# Shaping a nanobody against a HicB family protein

The target is a putative RNase H-like HicB family nuclease from Bacillota.

Target sequence: MAIRRFTAAIAREGKWYVARSLEVEVTSQGETLEEALTNLKEALELYFEDEKIPENFQTPIIAPLEVNICNG

Starting nanobody, numbered sequentially along the chain: QVQLQESGGGLVQAGGSLRLSCAASGSDFSIKYTGWYRQAPGKQRELLASIKGNGRIKYADSVKDRFTISRDNAKNTVYLQINSLKPEDTAVYYCNSLWVTGSGEAYLYWGQGTQVTVSS

The two are predicted to dock like this:
Amino acid sequence: MAIRRFTAAIAREGKWYVARSLEVEVTSQGETLEEALTNLKEALELYFEDEKIPENFQTPIIAPLEVNICNG
Amino acid sequence: QVQLQESGGGLVQAGGSLRLSCAASGSDFSIKYTGWYRQAPGKQRELLASIKGNGRIKYADSVKDRFTISRDNAKNTVYLQINSLKPEDTAVYYCNSLWVTGSGEAYLYWGQGTQVTVSS
């Protein structure tokens, strides 16, 4: 068993917080932020259970962008 | 949307048996994992049994001689046979399932739970 870091992107969708891993396409949800993250952690652990984890995961880069949006 | 529905709970006398069902509804996905859990009031939810998409099965030591997990792929249903029930088995029983779409996205869903009450 090994500790590996993952990055979650979280958004509200109605009453749900939807949490998605950026390193792999794994998603879960919860009614609170904490629940969504807990469920995502469990989903990732299940996703990789008895699987070989790639040694060289690329850590995502989070960058802000300013975009000029022209509405007619 | 995908939904999981547990059923088969109820009131049963000690020594009895129940078969719990975890039925999945939805299309265009495959199931990589299904797990059965329970939670008694005031306690943490515990994993009881799981079955992976490849058929690998695991049991918690506390139930390995009394509980049996099985799967019917045609019905998208996973069963938990719970035998030799004791009052200590009284809890809400939940299933969860990890689903993978054709595009390779994975989603973990939880059911709403089914009550099992074991009387002495």

Every structure and outcome described here is computed, and none has been measured.

## Around the target's helix

The first step is K32H/K52F/E105P. In the starting binder, Lys32 in CDR1 hydrogen-bonds to the backbone of target Tyr47. Binder Lys52 in CDR2 bonds to the backbone of target Glu49 and forms a salt bridge with Asp50, while Glu105 in CDR3 lies against target Glu25. What follows for binding is a predicted impairment. The variant has no reliable pose, so no single mutation can be blamed, and the starting design remains the current lead.

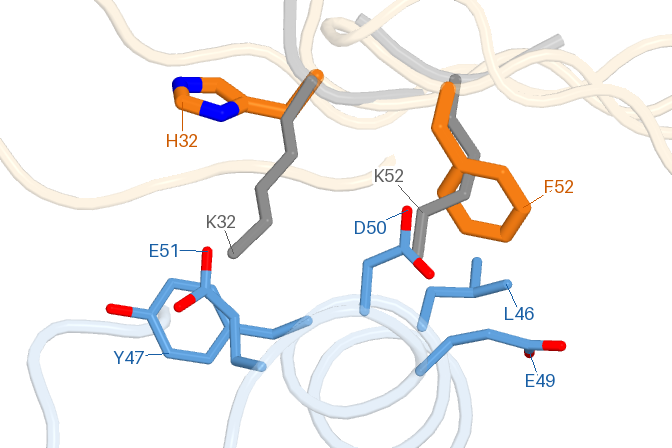
K52F and K32H near target Leu46, Tyr47, Glu49 and Asp50, with old side chains gray, new ones orange and target residues blue. Dashes in these pictures mark polar contacts in a single prediction; the text follows the consensus of the predictions, so the two can differ.

Next, Y33V/G104R changes binder Tyr33, which rests on Leu46 of the target's helix, and binder Gly104, which only grazes target Glu25. For this variant, predicted association is disfavored relative to the current lead. Its placement is uncertain, but valine may be too short to cover that leucine.

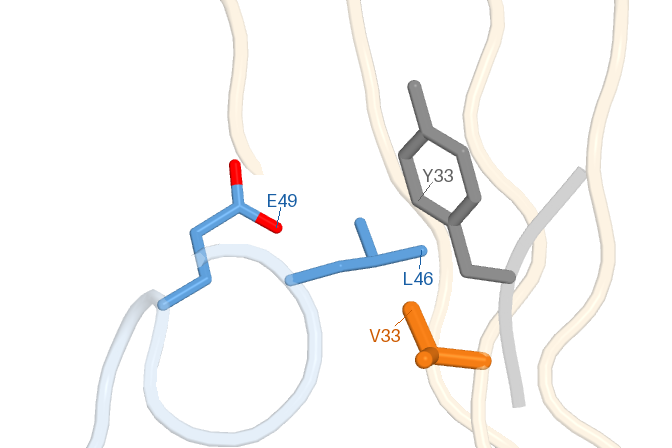
Y33V beside target Leu46 and Glu49.

L98F/G104T/Y107N alters CDR3, where Leu98 contacts target Leu46 and Tyr47, Gly104 brushes target Glu25, and Tyr107 leans on target Thr27. Predicted affinity goes down, and the mutations are dropped. Without a dependable pose, crowding by phenylalanine and loss of the tyrosine's packing are only possible explanations.

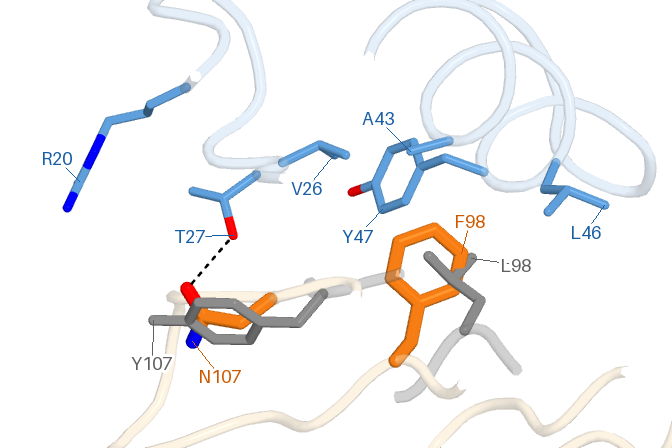
L98F and Y107N with target Thr27, Ala43, Leu46 and Tyr47.

## CDR3 along the target's strand

A106Y replaces a binder alanine that makes backbone-to-backbone hydrogen bonds with target Glu25 and Thr27 and touches Val26 and Tyr47. After this mutation, the binder is predicted to bind far more tightly, and it becomes the current lead.

Tyr106 keeps the same partners, so the likely benefit is that its ring buries more surface between the target's strand and helix. The gain comes even though binder Arg56 and Lys58 lose salt bridges to target Asp50 and Glu49, respectively, and binder Leu98 parts from target Tyr47.

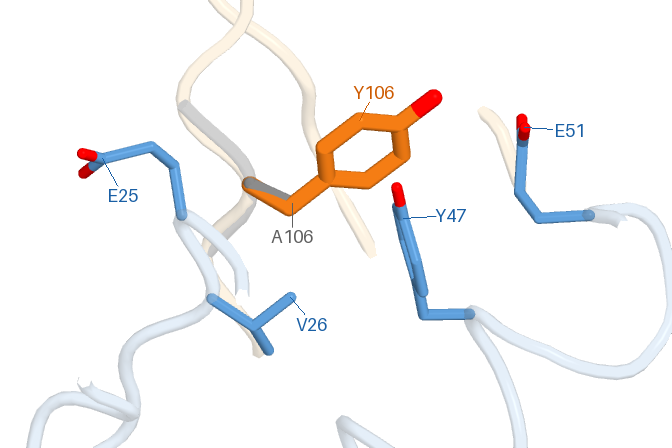
A106Y with target Glu25, Val26 and Tyr47.

Y106G/Y107F removes that ring from target Val26 and Tyr47 and takes the hydroxyl off binder Tyr107, beside target Thr27. In this binder, the pair reduces predicted binding, so both tyrosines stay. Phe107 still touches the threonine, while Gly106 keeps only its backbone bonds. The contacts lost in the previous step return, though binder Lys52 loses some of its own. Missing side-chain packing and glycine's flexibility are plausible causes.

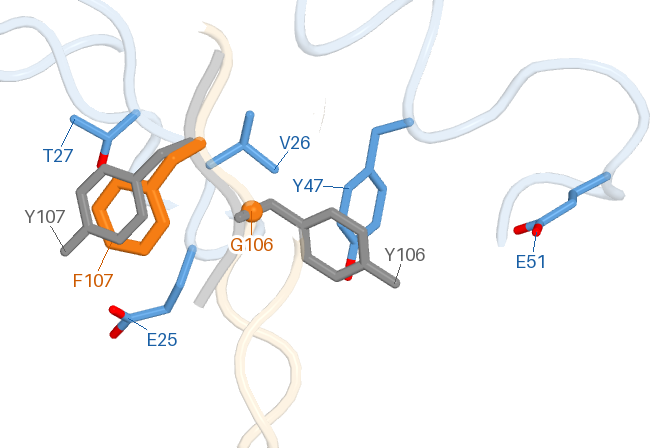
Y106G and Y107F with target Glu25, Val26, Thr27 and Tyr47.

L98Q/L108V changes binder Leu98, on target Leu46, and binder Leu108, which hydrogen-bonds through its backbone to target Thr27 and Ser28 and lies against Glu42, Ala43 and Leu46. The predicted consequence is a large impairment, and the current lead stands. No clear pose emerges. A polar glutamine and a shorter valine could each weaken the nonpolar cover over the helix.

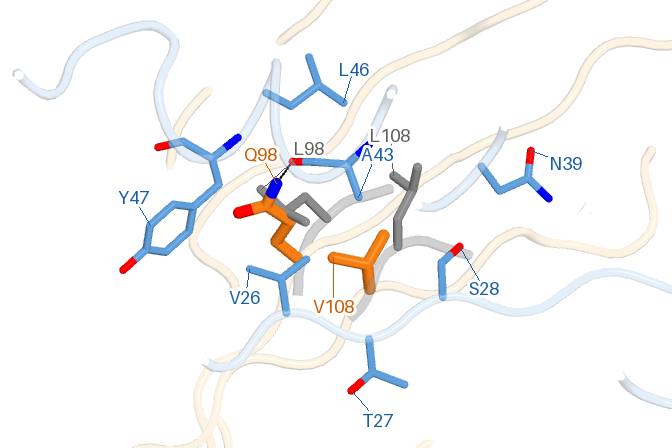
L108V and L98Q among target Thr27, Ser28, Ala43 and Leu46.

## The acidic patch and the helix face

K52F now comes alone, replacing the binder lysine that forms salt bridges with target Glu49 and Asp50. Modelled association is less favorable than for the current lead, which is kept. Phe52 lies against both acidic residues but cannot pair with their charges, probably a poor trade here.

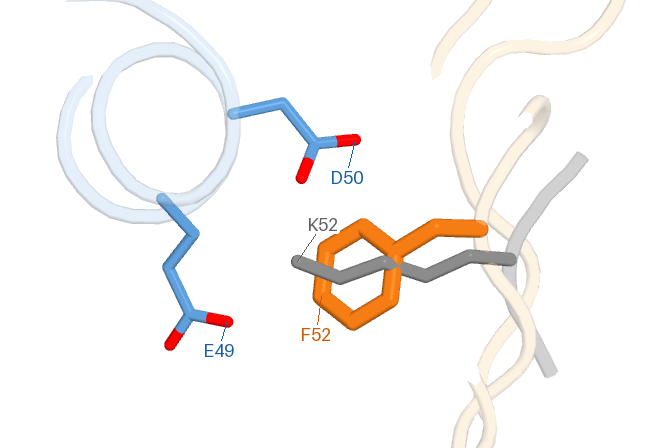
Binder mutation K52F beside target Glu49 and Asp50.

K32Y/K52F/L108Y repeats that exchange and also replaces binder Lys32, now without a steady partner, and binder Leu108, which spans the target's strand and helix. Predicted affinity goes up, and all three mutations enter the current lead.

Tyr32 rests on target Tyr47 and bonds to its backbone. Tyr108 keeps the backbone pairing with target Thr27, covers Ser28, Asn39, Glu42, Ala43 and Leu46, and hydrogen-bonds to Glu42. Phe52 again lies on the acidic patch, where binder Asn54, Arg56 and Lys58 gain polar contacts. Since K52F alone is unfavorable, one or both tyrosines probably help, but their shares cannot be separated.

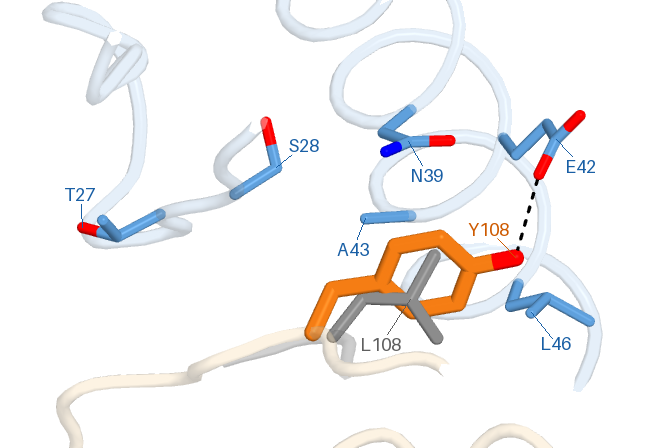
L108Y with target Thr27, Ser28, Asn39, Glu42, Ala43 and Leu46.

## Beside target Thr27 and Asp50

Y107F removes the hydroxyl from the binder ring that sits on target Thr27. Afterward, the binder is expected to bind about as before, and the current lead is unchanged. Phe107 preserves the contact, suggesting that the hydroxyl matters little. A new touch between binder Gln1 and target Trp16 brings no evident benefit.

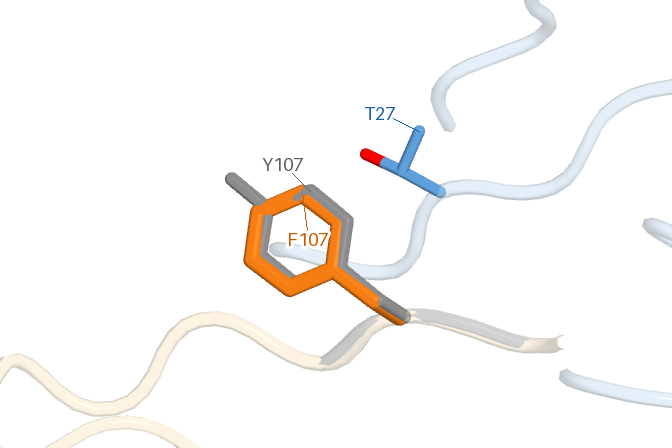
Y107F beside target Thr27.

N54S/Y107F pairs the same mutation with a change to binder Asn54, which hydrogen-bonds to target Asp50. In this binder, the pair leaves predicted binding about the same and is not kept. Phe107 stays on target Thr27, and Ser54 bonds to target Asp50, so either small polar side chain seems to serve.

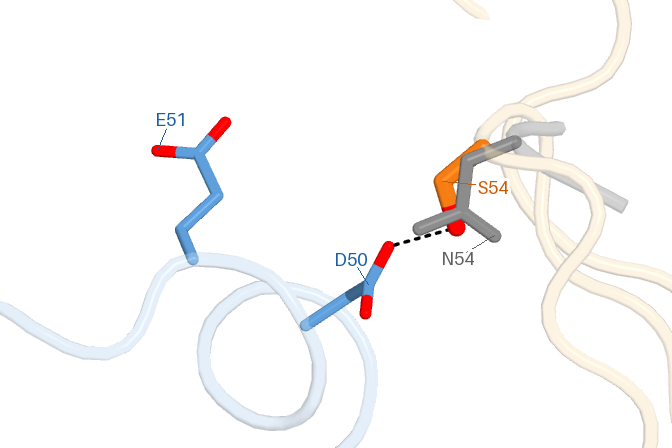
N54S near target Asp50 and Glu51.

N54S/W99L again changes that partner of target Asp50, this time with binder Trp99, which has no steady target contact. What follows is a predicted enhancement, and both mutations join the current lead. Ser54 keeps the hydrogen bond, and Leu99 finds no steady partner either. Elsewhere, binder Arg56 gains a bond to the backbone of target Glu49, and binder Tyr106 gains one to target Lys52. The previous steps hint at an indirect effect of W99L, perhaps on loop shape, but it is not tested alone and its contacts do not explain the gain.

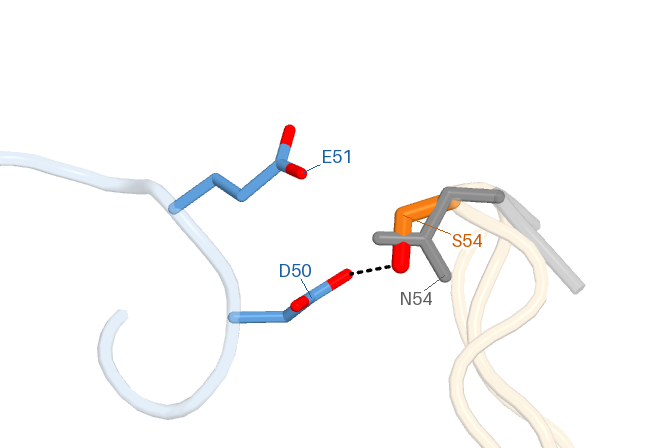
N54S with target Asp50 and Glu51.

## The side chains around target Leu46

Y32S/Y33A/L98K changes binder Tyr32, now touching target Tyr47, Asp50 and Lys52, along with binder Tyr33 and Leu98, which both meet target Leu46. Predicted association is strongly disfavored relative to the current lead, and no trustworthy pose results. Stripping away aromatic rings and placing a charge against a nonpolar surface could both contribute.

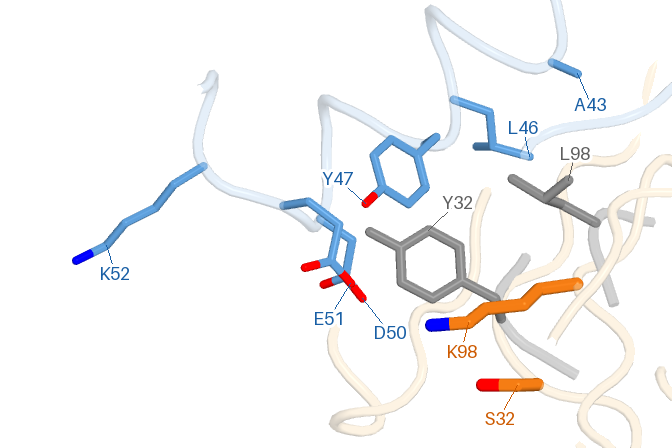
Y32S and L98K with target Leu46, Tyr47, Asp50 and Lys52.

Y33Q changes only the binder's Tyr33, on target Leu46. Predicted affinity falls sharply, so the tyrosine stays. The variant cannot be placed with confidence, but the single mutation shows that this position matters. Glutamine, like the valine and alanine tried earlier, lacks the broad ring that probably shields the leucine from water.

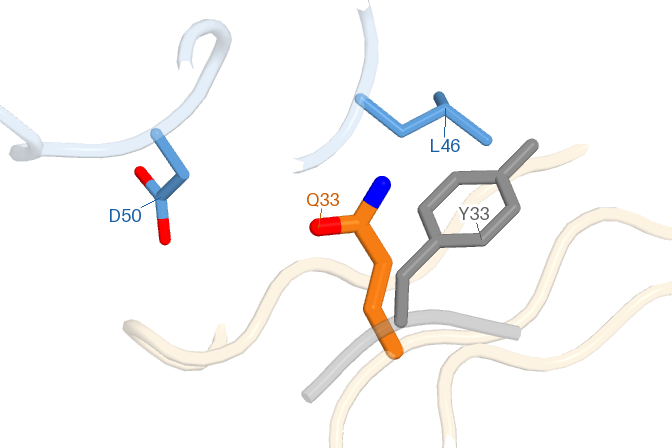
Y33Q, laid onto the earlier design's pose, near target Leu46 and Asp50.

S54N/Y108A restores the binder's asparagine beside target Asp50 and cuts back Tyr108, which reaches from the target's strand to its helix. After these mutations, the binder is predicted to bind far more loosely, and neither is kept. The pose is unresolved. Because asparagine and serine looked interchangeable earlier, losing the tyrosine is the likelier cause.

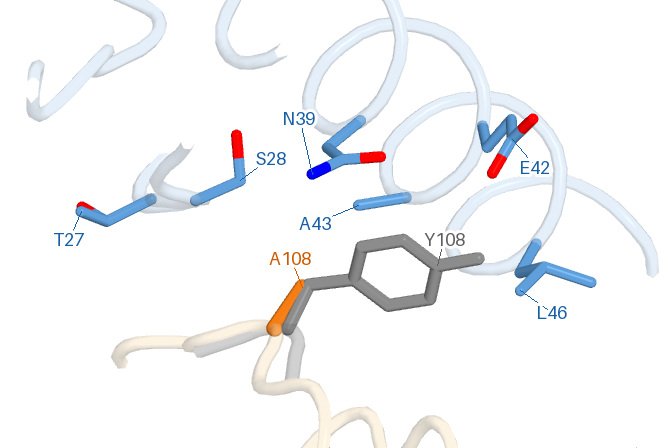
Y108A with target Thr27, Asn39, Glu42, Ala43 and Leu46.

## The charged edges

E105Y replaces the binder glutamate that sits near the like charge of target Glu25. In this binder, the mutation does not appreciably alter predicted binding and is set aside. Tyr105 rests against that target residue, and the apparent repulsion may have cost little.

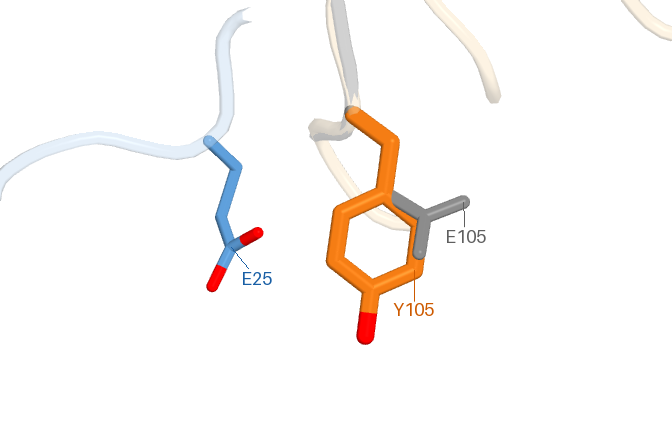
E105Y beside target Glu25.

F52I/E105W/Y108I changes the same glutamate, binder Phe52 on target Glu49 and Asp50, and binder Tyr108 across the strand and helix. The predicted result is a severe impairment, so the current lead holds. There is no reliable pose to inspect. Isoleucine lacks the reach and hydroxyl of Tyr108, though the other mutations may share the blame.

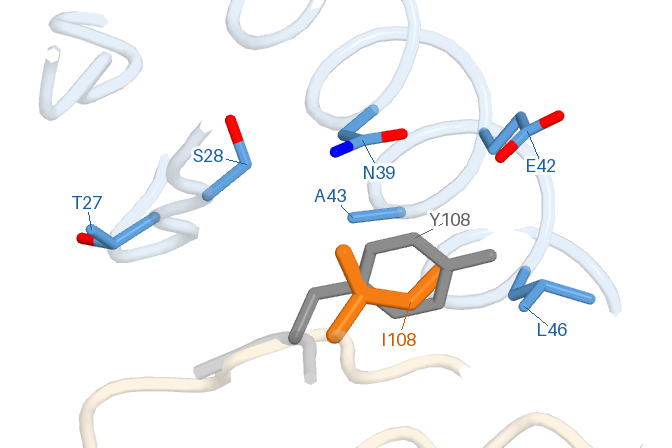
Y108I with target Ser28, Asn39, Glu42, Ala43 and Leu46.

E105K reverses the binder's charge next to target Glu25. Computed association is on par with the current lead, which is retained. Lys105 touches the target glutamate without forming a salt bridge, and binder Arg56 loses its bond to the backbone of target Glu49. Water may screen the charges at this edge.

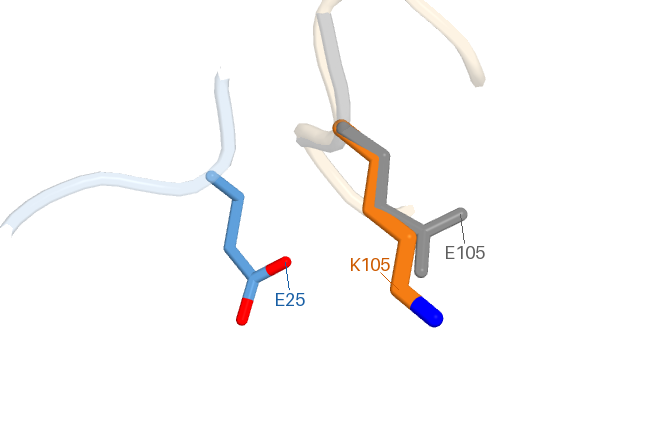
E105K beside target Glu25.

R56Q replaces the binder arginine that forms salt bridges with target Glu49 and Asp50 and bonds to the Glu49 backbone. Predicted affinity stays about level, and the mutation is not adopted. Gln56 hydrogen-bonds to target Asp50, and binder Phe52 gains contact with target Leu46, which may offset the lost charge pairing.

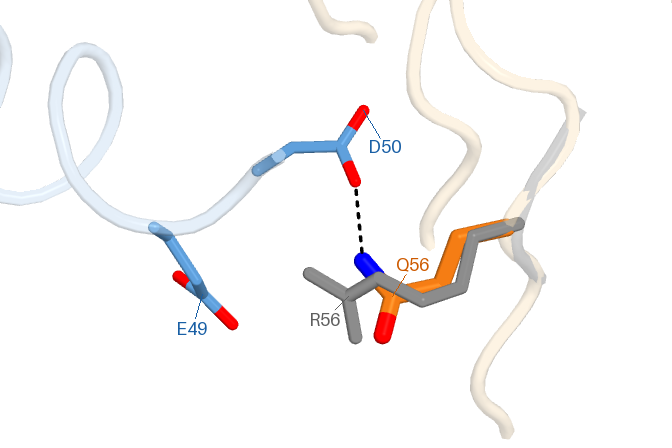
R56Q with target Glu49 and Asp50.

## The whole interface

The best design carries K32Y/K52F/N54S/W99L/A106Y/L108Y. Its interface is confidently modelled, and it is predicted to bind far better than the starting nanobody.

Final sequence: QVQLQESGGGLVQAGGSLRLSCAASGSDFSIYYTGWYRQAPGKQRELLASIFGSGRIKYADSVKDRFTISRDNAKNTVYLQINSLKPEDTAVYYCNSLLVTGSGEYYYYWGQGTQVTVSS

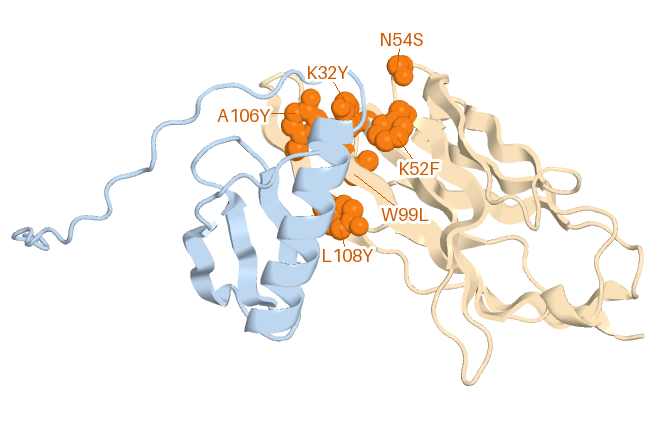
The final complex, with the target pale blue, the binder pale orange and side chains that differ from the start as orange spheres.

The predictions favor a binder whose CDR3 backbone pairs with target Glu25 and Thr27 while large side chains cover the neighboring strand and helix. The clearest cases are binder Tyr106, on target Val26 and Tyr47, and binder Tyr33, on target Leu46. The binder's Tyr108 and Tyr32, which combine packing with hydrogen bonds, and its nonpolar Leu98 also appear favored, though that evidence comes from combined mutations.

The edges are more permissive. Binder position 54 accepts serine or asparagine, 56 arginine or glutamine, 107 tyrosine or phenylalanine, and 105 either charge or tyrosine. Phenylalanine at binder position 52 is supported only alongside Tyr32 and Tyr108. Above all, the predictions argue against shrinking the binder's rings at 33, 106 and 108, or putting a polar or charged side chain at 98.